One arginine stood out at the binding site of this bacterial sulfur carrier protein. It sat on a strand just ahead of a short hydrophobic stretch and the C-terminal pair of glycines, offering a nanobody both a charge and hydrogen bond donors.

Target sequence: MKIRLHNPRREVETTGPLRASDLCKQLGLNRESVLLIRGDELVTGDALLQEEDVVEVRPVISGG

Starting nanobody: DVQLVESGGGLVQAGGSLRLSCAASGFTLSDGATYWGRQAPGKGREWVSGILRRGRSTVYASSVKGRFTISRDNAKNTLYLQMNNLKPEDTALYYCAKEKRPISYEYYWGQGTQVTVSS

Structure prediction before any mutation:
């Protein structure tokens, strides 16, 4: 499973299947501080991510 | 002074349609990703749909794909959400958000517009 990250822009690999919450834990990220995108889908809740997925992680911080 | 203002919410019967608007002032929507989110009573916040930078890619939560359509009118600096075939579980406060800069940690947030879907 390929993970596309930002700030800095980079790509990492991990082994699926994996829950969205567990992916965030492995990456040291707060699930509530990121948007997860799989193709044209916004991943909501604690969805199960599959080995073949490419997941984009976009940061979200509450701003002014 | 920057602001996002949502409108178009209301009471609608199941199966009905609504079009939400999010008007931006003080900044340009098209220079970053823009999203709709919602929060139902007693539930956490949920992202619904987004237009990635320049409107070239649209994304949807699986629960709304095929029923909701996000769009952006850059001339009017306004983000839209066309909601069709509404269900009671779509009842929520709908809000828009915009990245302050491309792929940044900070967002502008609207205050939300209430959508209530009755059976």

The complexes described here were computed models, and the binding outcomes were predictions drawn from them, not measurements. Numbering ran sequentially along each chain, with no antibody scheme applied.

In the starting model that arginine, Arg58, formed a salt bridge with the binder's Glu99 and a hydrogen bond with its Tyr35. The binder's CDR3 and neighbouring Trp109 lay along target Pro59 through Ser62, with CDR3 also reaching target His6 and Asn7. In a second patch, the binder's Val59, Tyr60 and Lys65 met the target loop carrying Asp40 and Leu42. Each candidate was built on the best design so far, the incumbent, and compared with it.

## Candidate 1: Y105P

Y105P, in CDR3, was predicted to be highly advantageous. The tyrosine had rested against target Asn7, Pro59 and Ile61. Proline gave up Asn7 but kept the other two, along with the main-chain hydrogen bond to Ile61. Since it added no contact, the benefit may have come from its ring holding the loop in a suitable shape. This candidate became the incumbent.

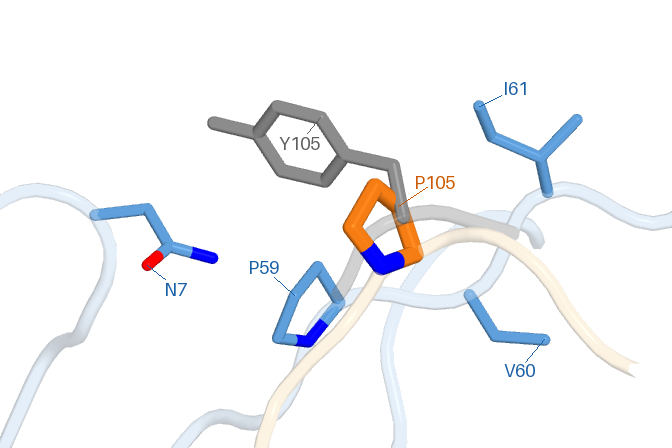
Y105P, with the old side chain in gray, the new one in orange, and target Asn7, Pro59, Val60 and Ile61 in blue. In every panel, a dashed line is a polar contact in that particular model; the text follows the consensus of the predictions, so the two can differ.

## Candidate 2: I103Q

With I103Q in CDR3, the modelled interaction got weaker. Isoleucine had packed against target His6 and made a backbone hydrogen bond to Asn7, whereas glutamine lay against target Arg9. New contacts from binder Pro105 to target Asn7 and binder Trp109 to target Gly63 apparently did not make up the loss, and Ile103 stayed.

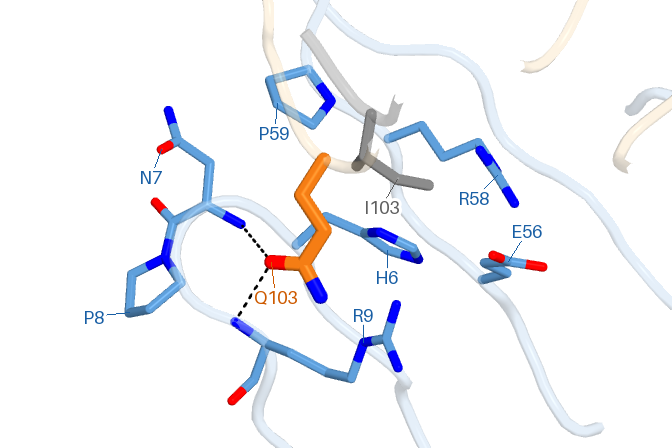
I103Q beside target His6 through Arg9, with Glu56, Arg58 and Pro59.

## Candidate 3: A33W/P105L

The pair A33W/P105L was predicted to be severely damaging. In the incumbent, Ala33 of CDR1 only grazed target Arg58, while Pro105 sat against target Pro59 and Ile61. The edited binder could not be placed reliably. Crowding by tryptophan and a loosened CDR3 were both plausible causes, but could not be told apart.

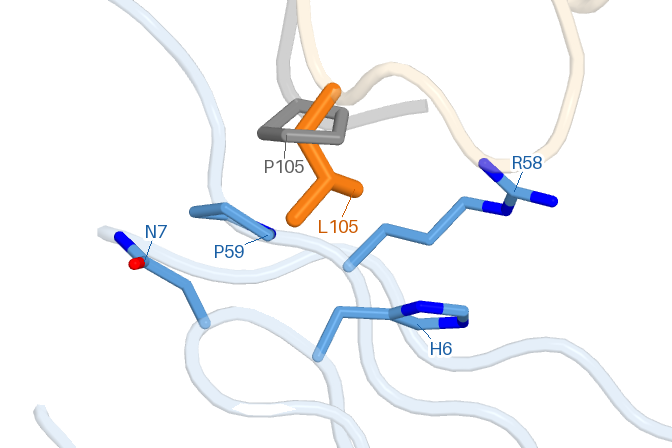
P105L with target His6, Asn7, Arg58 and Pro59, the old binder laid onto the new pose.

## Candidate 4: Y107K

Y107K made the modelled interaction much weaker. This CDR3 tyrosine had covered target Val60, and no trustworthy pose emerged for its replacement. A flexible, charged lysine was probably a poor substitute for a flat ring against valine's nonpolar side chain.

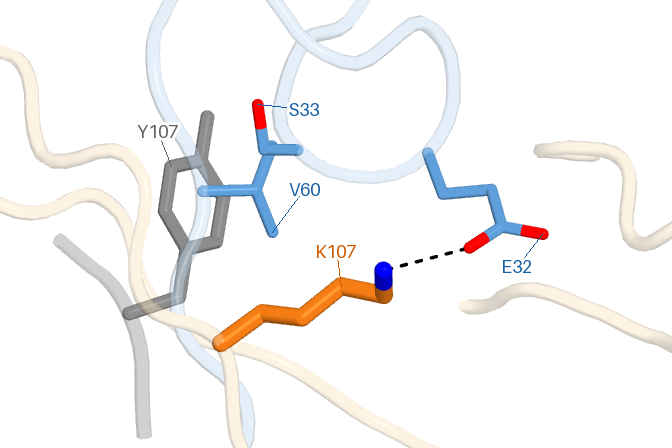
Y107K with target Glu32, Ser33 and Val60, the old binder superposed on the new pose.

## Candidate 5: S104L/Y107I

Two CDR3 edits, S104L/Y107I, were together predicted to be strongly deleterious. Ser104 had merely brushed target Pro59, and Tyr107 had leaned on target Val60. Although both edits put aliphatic side chains near a hydrophobic stretch, the resulting complex was too uncertain to read. Hydrophobicity alone seemed insufficient, though this pair did not reveal which edit was responsible.

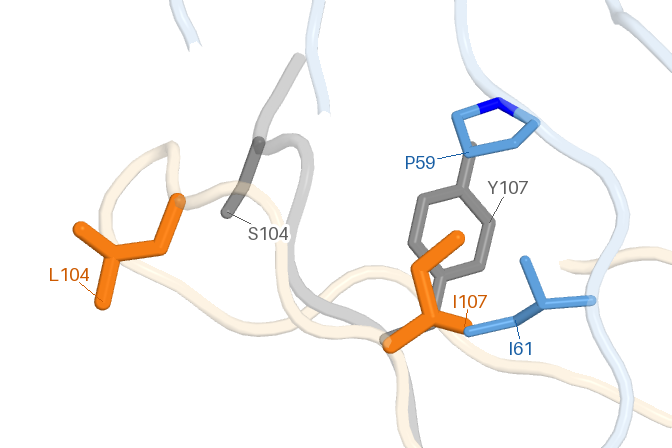
S104L/Y107I with target Pro59 and Ile61, the old binder overlaid on the new pose.

## Candidate 6: L52R/P105D

After L52R/P105D, the modelled interaction was far weaker. Leu52 in CDR2 had touched target Ile37, and Pro105 had fitted against target Pro59 and Ile61. The edits brought charge to both nonpolar contacts, and no dependable binding mode remained. The cost of stripping water from charged groups could have contributed at either position.

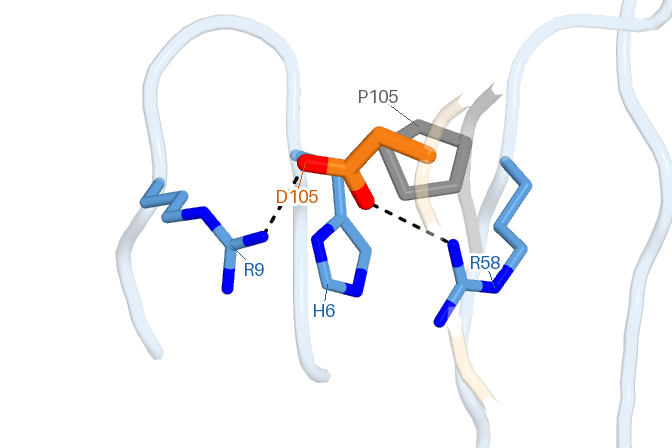
P105D with target His6, Arg9 and Arg58, the old binder aligned to the new pose.

## Candidate 7: L52S

On its own, L52S was predicted to be very damaging. The model no longer settled on a convincing complex once the CDR2 leucine beside target Ile37 became serine. A small polar side chain presumably could not cover that hydrophobic strand residue, suggesting that Leu52 mattered in its own right.

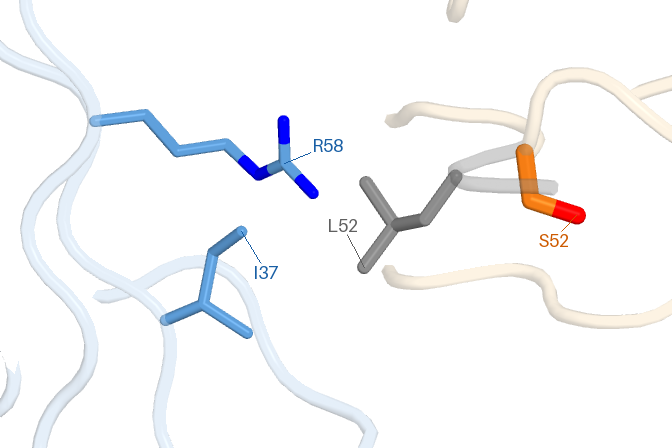
L52S beside target Ile37 and Arg58.

## Candidate 8: Y35L/S104G

Y35L/S104G greatly weakened the modelled interaction. The binder's Tyr35, in CDR1, had both packed against target Leu35 and hydrogen-bonded to Arg58, and a leucine side chain could not supply that bond. Glycine, replacing a serine in marginal contact with target Pro59, may also have made CDR3 more mobile. The new pose was doubtful, and neither edit could be singled out.

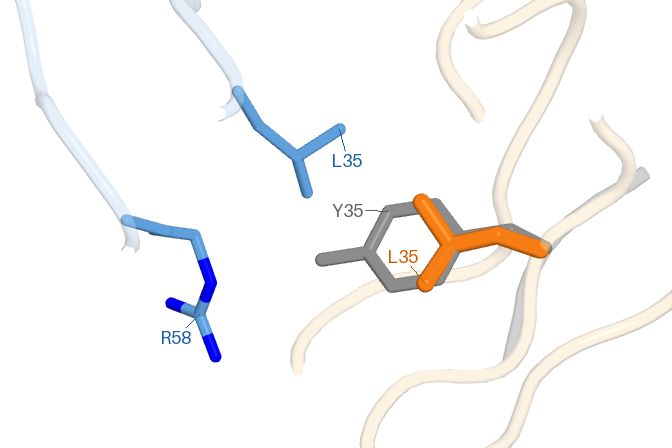
Y35L beside target Leu35 and Arg58.

## Candidate 9: V59K

The CDR2 edit V59K was predicted to be highly deleterious. The binder's Val59 had nestled against target Asp40 and Leu42. Lysine might have been expected to pair with the aspartate, but there was no reliable pose to support such a bridge. Compact packing against this loop seemed to matter more than complementary charge.

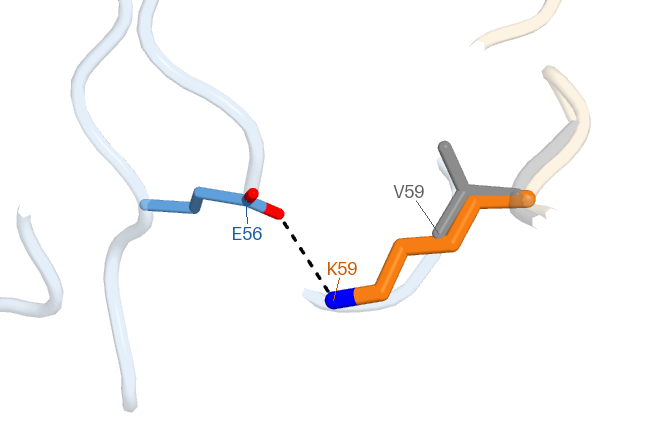
V59K with target Glu56, the old binder laid onto the new pose.

## Candidate 10: Y107I

Y107I alone left the modelled interaction much weaker, with the binder's placement unresolved. This edit was therefore sufficient for a large loss without the S104L that accompanied it in candidate 5. Isoleucine was nonpolar, like target Val60, but probably lacked the tyrosine's reach and broad face.

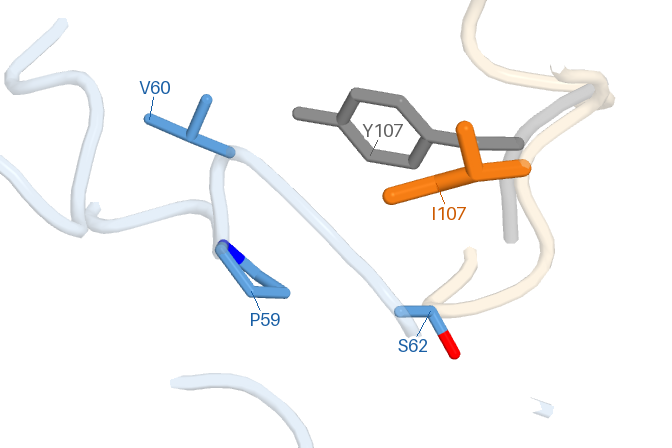
Y107I with target Pro59, Val60 and Ser62, the old binder superposed on the new pose.

## Candidate 11: P105V

P105V was predicted to be strongly damaging. Yet valine kept the packing against target Pro59 and Ile61 and the main-chain hydrogen bond to Ile61, and binder Ile103 even gained contact with Pro59. The contacts did not explain the loss. As in candidate 1, the result was consistent with proline acting through backbone restraint.

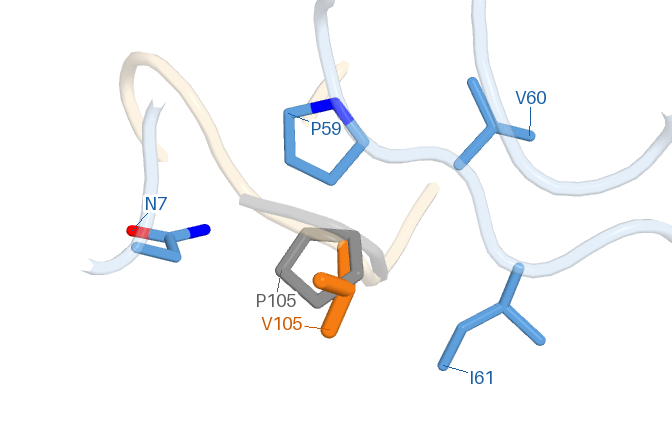
P105V beside target Asn7, Pro59, Val60 and Ile61.

## Candidate 12: V59A/Y107T

The modelled interaction weakened sharply with V59A/Y107T. Alanine offered less surface than valine to target Asp40 and Leu42, and threonine much less than tyrosine to target Val60. No credible pose was obtained, so thinner packing at one or both patches remained an inference.

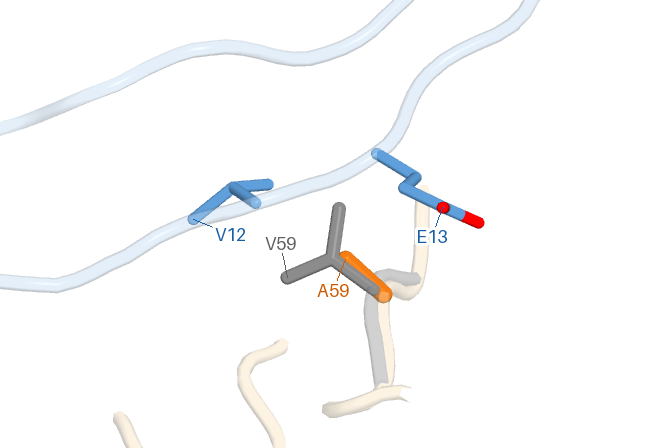
V59A with target Val12 and Glu13, the old binder overlaid on the new pose.

## Candidate 13: L52E/V59H

Within CDR2, L52E/V59H was predicted to be severely deleterious. Glutamate replaced the leucine at target Ile37, and histidine the valine at target Asp40 and Leu42. Where the new side chains lay was uncertain. The result agreed with the earlier single edits, in which neither position had accepted a polar replacement.

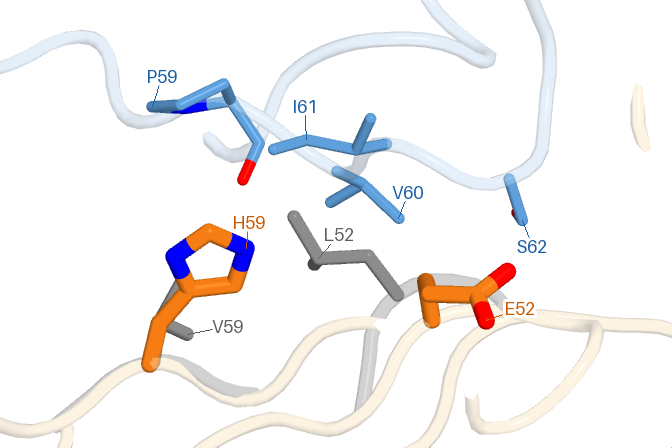
L52E/V59H with target Pro59 through Ser62, the old binder aligned to the new pose.

## Candidate 14: S104W

With S104W, the modelled interaction got far weaker. Serine had made only glancing contact with target Pro59, so lost packing hardly explained why the complex became ill defined. More likely, this part of CDR3 could not house an indole ring without rearranging.

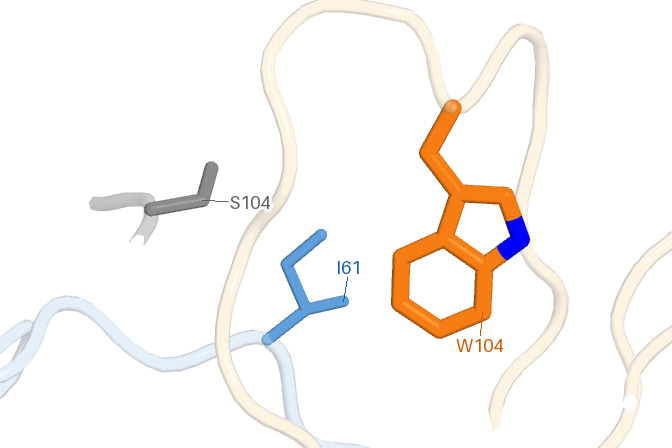
S104W with target Ile61, the old binder laid onto the new pose.

## Candidate 15: P105L/Y107W

P105L/Y107W was predicted to be very damaging. It enlarged two CDR3 residues that together had covered target Pro59, Val60 and Ile61, and left no interpretable interface. Because the proline was removed at the same time, it did not show whether tryptophan alone could have stood in for Tyr107.

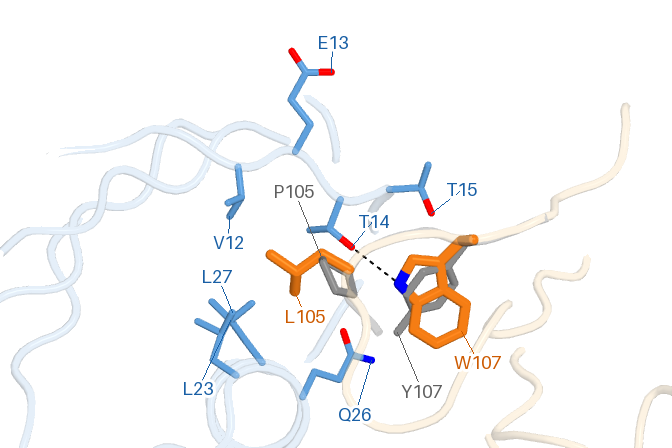
P105L/Y107W with target Val12 through Thr15, Leu23, Gln26 and Leu27, the old binder superposed on the new pose.

## Candidate 16: I103L/P105Y

I103L/P105Y made the modelled interaction much weaker. Leu103 lost the isoleucine's contacts with target His6 and Asn7 and only skimmed Arg9. The restored Tyr105 kept the proline's contacts, packed against target His6 and Asn7, and hydrogen-bonded to His6, while binder Glu106 reached target Ile61. These additions apparently did not offset losing the proline, the isoleucine or both, and the Y105P design remained the incumbent.

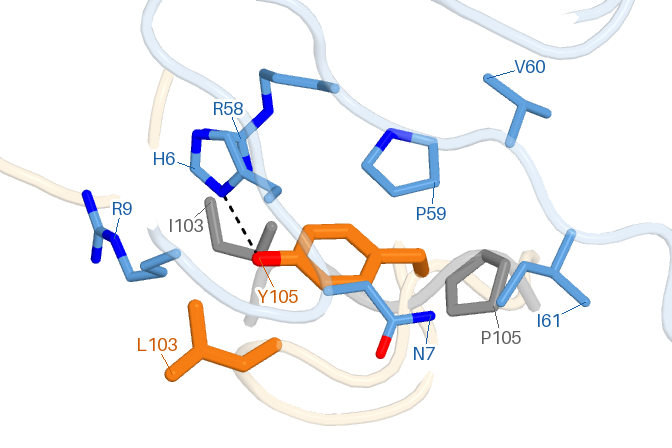
I103L/P105Y beside target His6, Asn7, Arg9 and Arg58 through Ile61.

## Candidate 17: T58I/S104T

T58I/S104T was predicted to be beneficial, and both edits were kept. Like the residues they replaced, Ile58 in CDR2 scarcely met target Asp40, and Thr104 in CDR3 scarcely met target Pro59. The differences lay elsewhere: binder Pro105 gained packing against target Val60, and binder Arg53 formed a salt bridge with target Glu56, although it also approached the like charge of target Arg58. The edits may have adjusted how the loops sat, but neither could be credited alone.

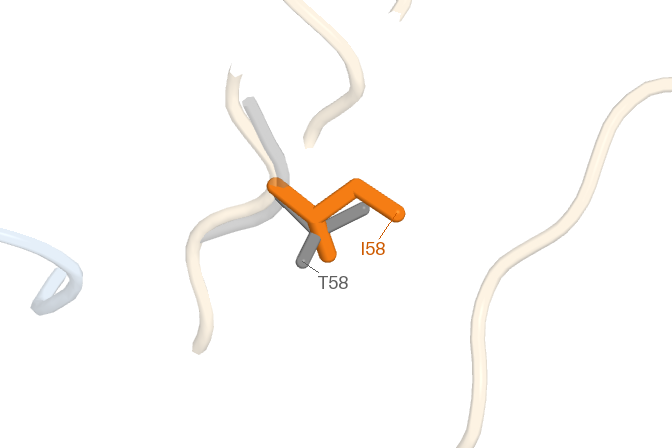
T58I, with no target residue close enough to be drawn.

## The resulting design

Candidate 17 was the best overall, carrying T58I/S104T/Y105P relative to the start. Its modelled interaction was far stronger than the starting design's, though the interface was predicted with only moderate confidence.

Final nanobody: DVQLVESGGGLVQAGGSLRLSCAASGFTLSDGATYWGRQAPGKGREWVSGILRRGRSIVYASSVKGRFTISRDNAKNTLYLQMNNLKPEDTALYYCAKEKRPITPEYYWGQGTQVTVSS

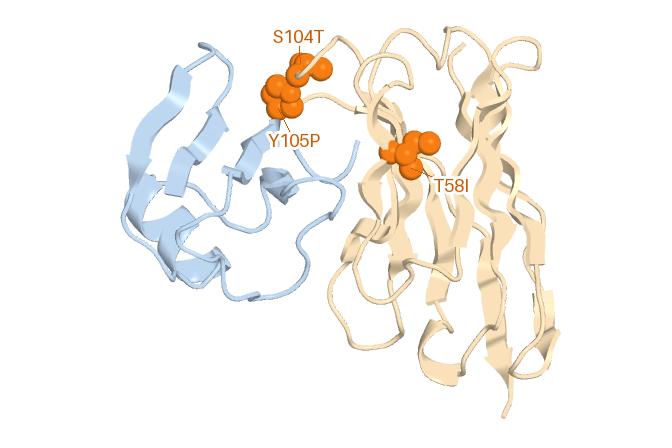
The whole final complex, with the target in pale blue, the binder in pale orange and side chains that differ from the start as orange spheres.

## What this target wanted from a binder

Along target Pro59 to Ile61, the predictions favored proline at binder position 105 and tyrosine at 107. In the final model that tyrosine both covered target Val60 and hydrogen-bonded to the Pro59 backbone, while binder Trp109 extended the packing to the terminal glycines. Isoleucine was preferred at binder position 103, against target His6, and a small residue such as threonine or serine at 104.

In CDR2, they favored nonpolar Leu52, which lay against target Ile37 earlier and Arg58 in the final model, and compact Val59 against target Asp40 and Leu42. Binder Tyr35 and Glu99 engaged target Arg58, binder Trp47 covered target Leu35 and Leu42, and the binder's Tyr60 backbone and Lys65 held the target's Asp40 loop, although none of these was edited in isolation.

The predictions argued against charged or small polar replacements at the binder's nonpolar contacts, great bulk at 104, and loss of the ring at 105 or 107. Keeping or adding contacts was not enough by itself, and the favored designs appeared to be those whose loops were shaped to fit.